# Substitutions in a minibinder designed against a thioredoxin-like protein

The target was a eukaryotic thioredoxin-like protein.

Target sequence: MSYVLQHLHNGWQVDQAILVEEDKAVVIRFGHDWDPQCMKMDEILYGIADKVKNFAVFYVVDISEVPDFNKMYELYDPCTVMFFYRNKHIMIDLGTGNNNKINWALEDKQEMIDIVETVYRGARKGRGLVISPKDYSTKYRY

Starting binder: GLTEEEKKLKKYLKKQYQLYKKFYKEGLKEGNHSAVFLFLSFDRVYKEGNDERAAIALKYLKERIKNDKELRKIFEKAKKQ

Backbone model:
């Protein structure tokens, strides 16, 4: 059974979503549901949610409704995806020079599965930085 | 008050919402996750009441259907109902 992506509506809910998850990666898409970049990313996330449910949970956050993190995480792009595990922000080296987030919409479900799995496996071993299985140094719409 | 252009957009979105609700129902019947997601995403934006944003979301939904053979088949079936 597939589900619509869960929304977090205030900073406390975001903090709690990141804090309480003991066994899964927390994946948060920041942006706006109506933004084409966000819809593109959200279709990917929705499409893979069941496949990764044993090790990841997905949330979406409207950055106007919840401005609490905008400065801290520099949420100035239309679509931003960030990863957390056991109350820690997990960085990922994508080859782009920005290890803190994915700030474009991926187009391939398997690429997103591979990224989420890599984050989970590395974070589980105590790593705060993982290496993306694919190099995005060409910084295209991929 | 609303301008005539704004009234026209609201009326258009209402008609589009009903059409794509049929698309959603057909997608649900066939178990197509993209059809279900696309409508539920538009539905959420539409119900928030900002017509400009709803139009943006609808445009994305239409482009996805245009570019995906399975979504096109679902949409054509839905239009017959």
């Amino acid at each position: 059974m597939s589900y619509v992506l869960q929304h977090l509506h205030n900073g406390w809910q975001v903090d709690q979503a990141i804090l309480v998850e003991e066994d899964k990666a927390v994946v948060i898409r920041f942006g706006h549901d109506w933004d084409p970049q966000c819809m593109k990313m959200d279709e990917i996330l929705y499409g893979i949610a069941d496949k990764v449910k044993n090790f990841a949970v997905f949330y979406v956050v409207d950055i106007s409704e919840v401005p609490d993190f905008n400065k801290m995480y520099e949420l100035y792009d239309p679509c931003t995806v960030m990863f957390f595990y056991r109350n820690k922000h997990i960085m990922i080296d994508l080859g782009t020079g920005n290890n803190n987030k994915i700030n474009w919409a991926l187009e391939d479900k398997q690429e997103m599965i591979d990224i989420v799995e890599t984050v989970y496996r590395g974070a589980r071993k105590g790593r705060g930085l993982v290496i993306s299985p694919k190099d995005y140094s060409t910084k295209y719409r991929y | 008050g609303l301008t005539e252009e704004e009234k026209k957009l609201k009326k258009y979105l209402k008609k589009q919402y009903q059409l794509y609700k049929k698309f959603y129902k057909e997608g649900l019947k066939e178990g197509n996750h993209s059809a279900v997601f696309l409508f539920l995403s538009f539905d959420r934006v539409y119900k928030e009441g900002n017509d400009e944003r709803a139009a943006i979301a609808l445009k994305y939904l239409k482009e996805r259907i245009k570019n995906d053979k399975e979504l096109r088949k679902i949409f054509e079936k839905a239009k017959k109902q």

All structures and changes in binding described here are computed predictions, not measurements.

## Round 1: H33D

His33, in the binder's second helix, grazed target Ser2 and Tyr46. With aspartate in its place, the design ranked better and became the best so far. Asp33 kept only a faint contact with Tyr46, so the contacts did not explain the gain.

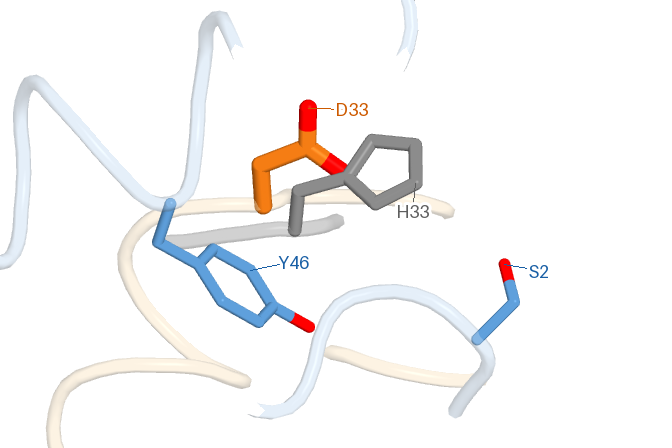
H33D near target Ser2 and Tyr46, with the old side chain in gray, the new one in orange and target residues in blue. These views use one predicted model apiece and draw its polar contacts as dashes; the text follows the consensus of the predictions, so the two can differ.

## Round 2: S34T

Binder Ser34, in helix 2, formed a hydrogen bond with target Glu43. The substitution was predicted to be deleterious and was dropped. Threonine hardly reached Glu43, perhaps because its extra methyl group kept the hydroxyl from bonding.

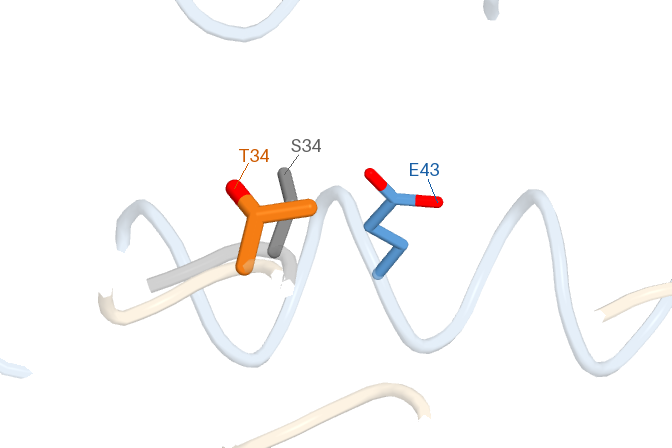
S34T beside target Glu43.

## Round 3: K8E

Lys8, in the binder's first helix, had no stable contact with the target. The glutamate variant outperformed the best design so far in silico and replaced it. Glu8 also lay away from the target, leaving any benefit of the charge reversal indirect.

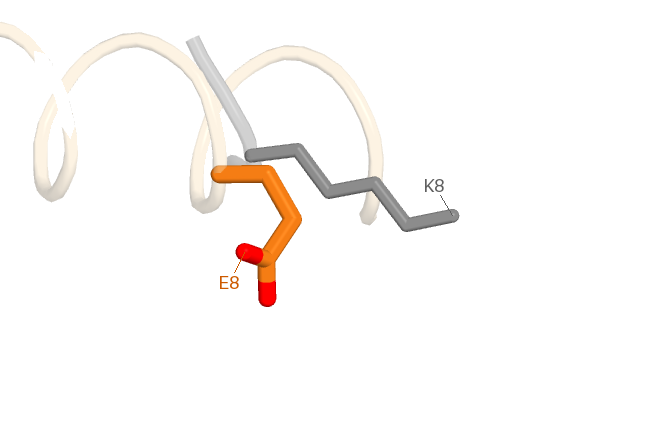
K8E, with no target residue close enough to be drawn.

## Round 4: L38Y+L40I+R53L

In binder helix 2, Leu38 brushed target Glu43 and Leu40 rested on Tyr3 and Val4; in helix 3, Arg53 lay against target Trp34. The combination ranked far worse and was discarded.

Tyr38 packed against Met39 and hydrogen-bonded to Glu43, Ile40 lost Tyr3, and Leu53 stayed on Trp34. The binder shifted, separating its Val45 from target Asp33 and Trp34. New contacts apparently did not compensate, although no single substitution could be blamed.

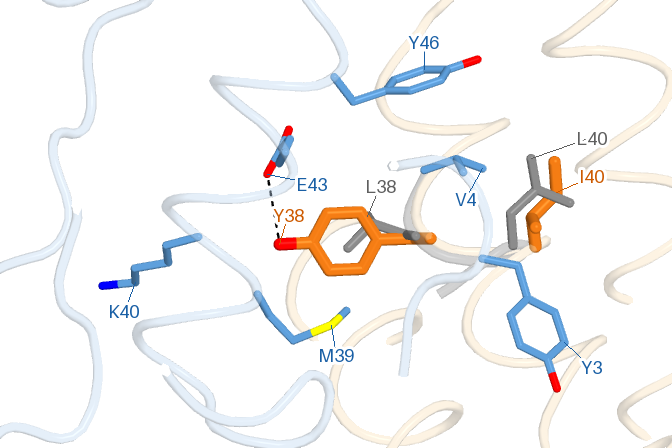
L38Y and L40I among target Tyr3, Val4, Met39, Lys40, Glu43 and Tyr46.

## Round 5: R53H

Binder Arg53 packed against Trp34, in a target loop. Histidine here was predicted to be neutral and was not adopted. It preserved the packing and added a hydrogen bond to Trp34, suggesting that a flat, polar ring could stand in for arginine without improving on it.

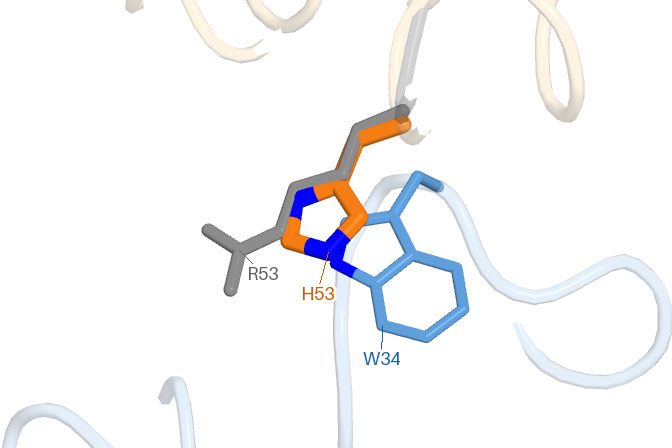
R53H beside target Trp34.

## Round 6: L40F

Binder Leu40 covered Tyr3 and Val4, near the target's N-terminus. The variant underperformed by a wide margin in silico and was rejected. Phe40 retained Val4 but lost Tyr3, probably because a rigid ring fitted this patch less well than leucine.

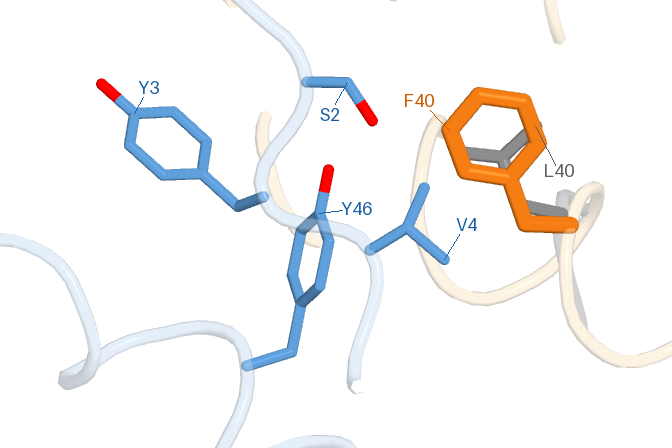
L40F near target Ser2, Tyr3, Val4 and Tyr46.

## Round 7: R53V

Valine replaced binder Arg53, the neighbor of target Trp34. This was predicted to be strongly deleterious, and arginine stayed. Val53 still touched Trp34, but binder Val45 lost target Asp33 and binder Ile56 lost Pro36. A short, β-branched side chain may have supported the helix and its packing against the loop poorly.

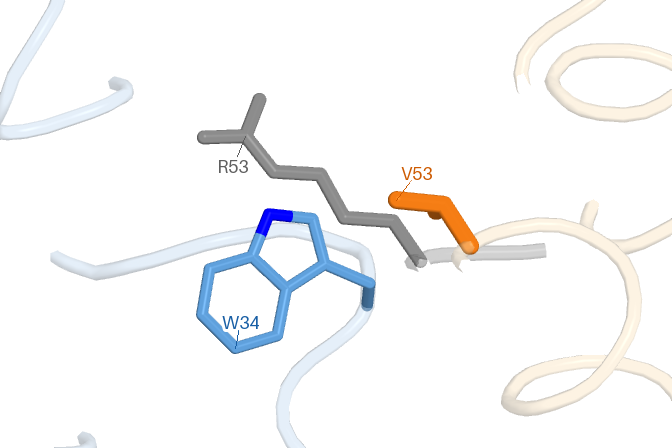
R53V beside target Trp34.

## Round 8: I56Y

Ile56, in binder helix 3, contacted target Trp34 and Pro36. The tyrosine variant ranked far worse and was set aside. Tyr56 kept Trp34 but not Pro36, which suggested that the ring was too bulky to settle against both.

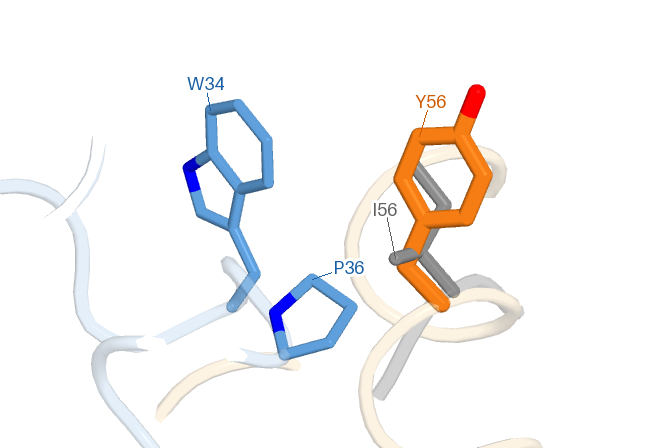
I56Y with target Trp34 and Pro36.

## Round 9: Y60V

Binder Tyr60, in helix 3, spanned Pro36, Met39 and Lys40 on a target helix. In silico, the variant heavily underperformed the best design so far, which was retained. Val60 no longer reached Lys40, and binder Ala57 lost Trp34. The tyrosine's broad surface was probably needed to cover this stretch.

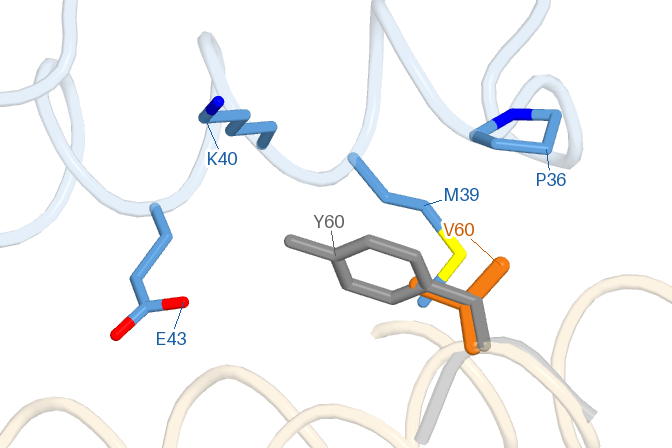
Y60V near target Pro36, Met39, Lys40 and Glu43.

## Round 10: Y24F+L40Y+A57L

Binder Tyr24, in helix 1, had no lasting target contact, Leu40 touched Tyr3 and Val4, and Ala57, in helix 3, sat against Trp34 and Met39. Together the substitutions ranked far worse, and none was kept.

Phe24 still made no stable contact, and Tyr40 lost Tyr3, as phenylalanine had. Leu57 kept alanine's partners, while binder Tyr60 lost Lys40. Crowding at position 40 or 57 was plausible, but the effects could not be separated.

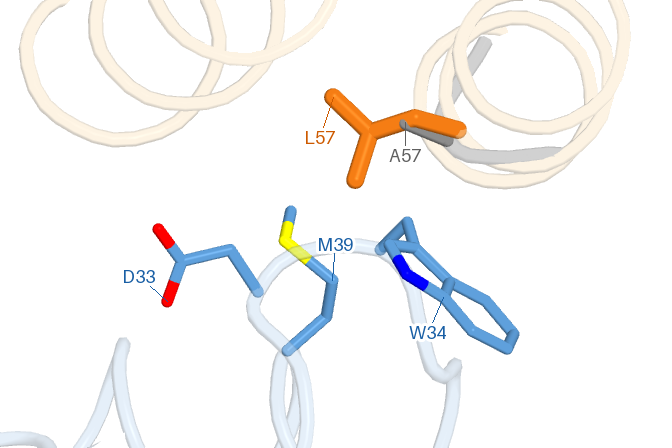
A57L with target Asp33, Trp34 and Met39.

## Round 11: D33V+F37M+L38I

In binder helix 2, Asp33 skimmed target Tyr46 and Gly47, Phe37 packed against Asp42, Glu43 and Tyr46, and Leu38 grazed Glu43. The set was predicted to be highly deleterious and was not carried forward.

Val33 packed against Tyr3 and Tyr46, and Ile38 against Glu43, whereas Met37 lost Glu43. Removing the aromatic ring, or adding β-branched residues to the helix, may have outweighed the new packing; neither was tested alone.

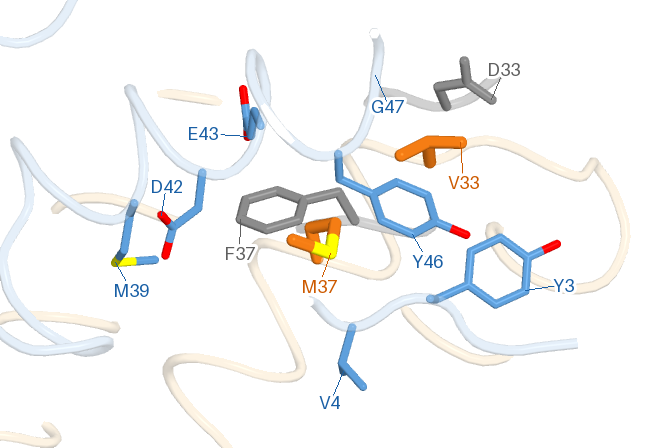
F37M and D33V among target Tyr3, Val4, Met39, Asp42, Glu43, Tyr46 and Gly47.

## Round 12: V36P

Val36, in binder helix 2, only lightly touched target Tyr46. With proline, the design ranked far worse, so valine remained. The new residue packed against target Tyr3, but binder Ala57 lost Trp34. Proline lacks a backbone amide hydrogen and may have strained the helix.

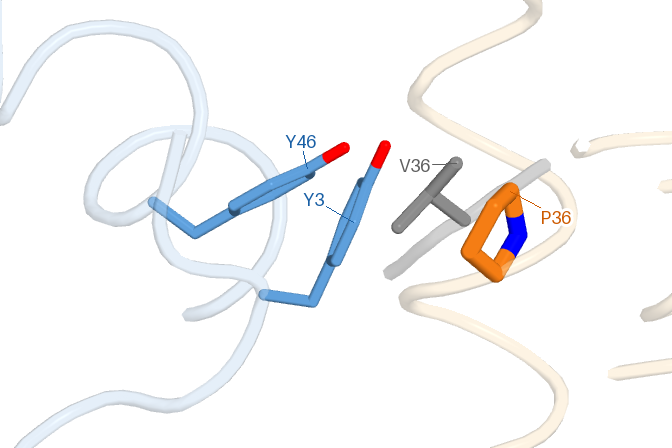
V36P near target Tyr3 and Tyr46.

## Round 13: Y24M

Binder Tyr24 made no persistent contact with the target. The methionine variant greatly underperformed in silico and was discarded. Met24 made none either, so the contacts offered no explanation; the ring may have supported the binder's own fold.

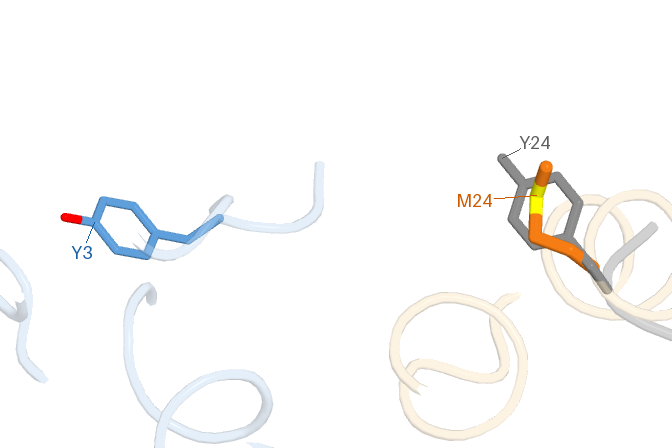
Y24M with target Tyr3.

## Round 14: A57R

Binder Ala57 lay against target Trp34 and Met39. Arginine was predicted to be strongly deleterious and was rejected. It traded those contacts for a salt bridge and a backbone hydrogen bond with target Asp33. Meanwhile, binder Val45 lost Asp33 and Trp34, and binder Arg44 stopped packing against His7. The long, charged side chain probably disrupted a closely fitted nonpolar site.

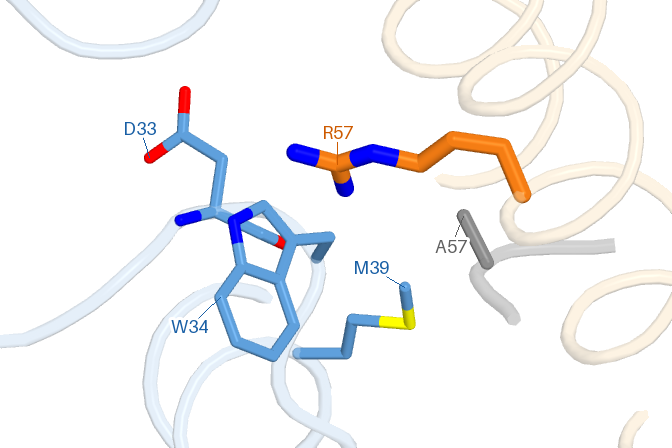
A57R among target Asp33, Trp34 and Met39.

## Round 15: I56V

Binder Ile56 bridged target Trp34 and Pro36. Shortening it to valine gave a design that ranked worse and was not kept. Val56 touched the same residues, but with one carbon fewer it presumably filled the space less completely.

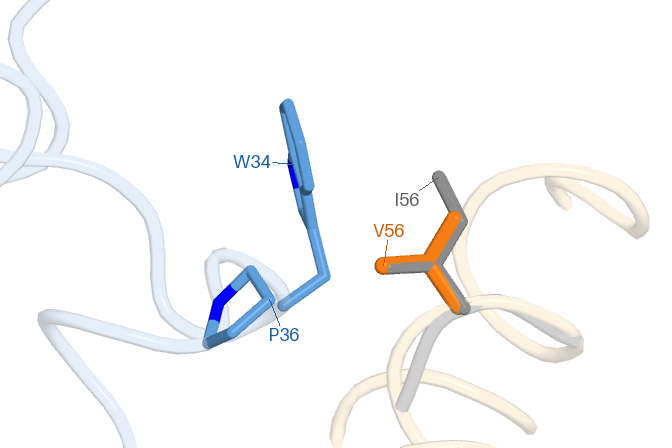
I56V with target Trp34 and Pro36.

## Round 16: D33K+S41A+R53K

Binder Asp33 brushed target Tyr46 and Gly47, Ser41 in helix 2 grazed target Asp33 and Met39, and Arg53 rested on Trp34. The combination was predicted to be neutral, leaving the best design so far unchanged.

Lys33 made faint contacts that extended to Asp50, Ala41 grazed only Met39, and Lys53 stayed on Trp34. Unless opposing effects cancelled, binder position 33 did not require a negative charge.

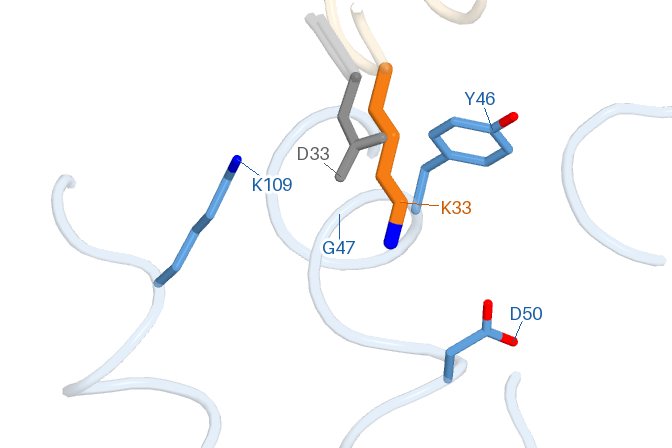
D33K near target Tyr46, Gly47, Asp50 and Lys109.

## Round 17: Y17F+R44K+R53H

Binder Tyr17, in helix 1, had no stable target contact. Arg44, in helix 2, packed against and hydrogen-bonded to target His7 and formed a salt bridge with target Asp33, while Arg53 lay on Trp34. This variant outperformed the best design so far in silico, and all three substitutions were carried forward.

Phe17 remained off the interface, Lys44 preserved arginine's interactions and added packing against Tyr3, and His53 hydrogen-bonded to Trp34. Because R53H alone had been neutral, the gain may have come from the other substitutions or from the combination.

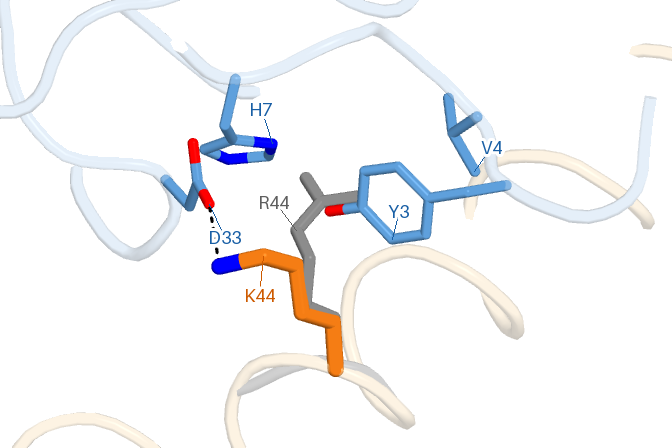
R44K among target Tyr3, Val4, His7 and Asp33.

## Round 18: K44E

Binder Lys44 engaged target Tyr3, His7 and Asp33. The glutamate variant ranked about the same, and lysine was retained. Glu44 lost those interactions, packed against Ser2 and placed a like charge near target Asp33. The contacts did not explain this tolerance, which suggested that the salt bridge contributed little.

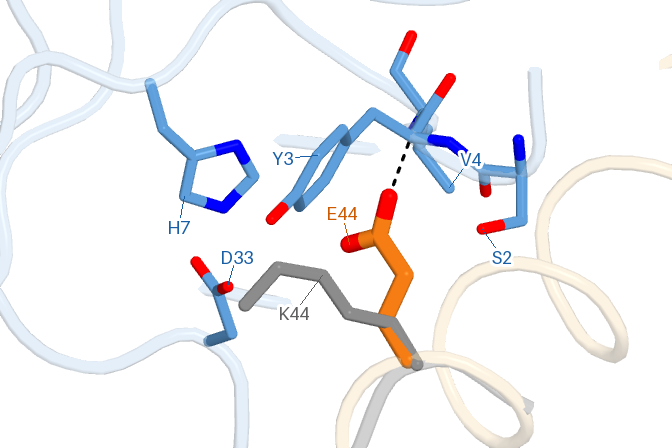
K44E near target Ser2, Tyr3, Val4, His7 and Asp33.

## The best design and the target's preferences

The best design came from round 17 and carried K8E+Y17F+H33D+R44K+R53H. It ranked far better than the starting binder, and its interface was predicted with confidence.

Final binder: GLTEEEKELKKYLKKQFQLYKKFYKEGLKEGNDSAVFLFLSFDKVYKEGNDEHAAIALKYLKERIKNDKELRKIFEKAKKQ

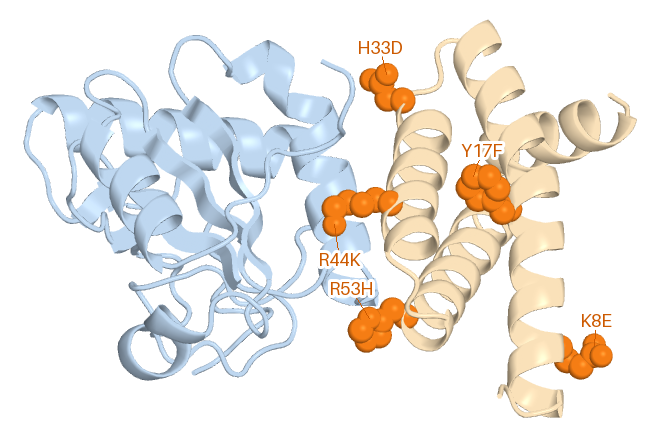
The final complex, with the target in pale blue, the binder in pale orange and side chains that differ from the start as orange spheres.

The predictions favored closely fitted packing from binder helix 3 over target Trp34, Pro36, Met39 and Lys40: isoleucine at 56, a small residue at 57 and a large aromatic at 60. Position 53 accepted arginine or histidine against Trp34, and probably lysine, but not valine.

In binder helix 2, they favored serine at 34 for its hydrogen bond to target Glu43, and leucine at 40 against Tyr3 and Val4. Phe37 covered the target helix from Met39 to Tyr46, although it was never changed alone. Val45, against target Asp33 and Trp34, and Arg64, paired with Glu43, were untested. Charge appeared flexible at binder positions 33 and 44, and glutamate was preferred to lysine at 8, away from the interface.

The predictions argued against aromatic rings at binder positions 40 and 56, smaller side chains at 56 and 60, arginine at 57, proline at 36 and methionine in place of Tyr24. A new hydrogen bond or salt bridge did not pay off when the surrounding packing was lost.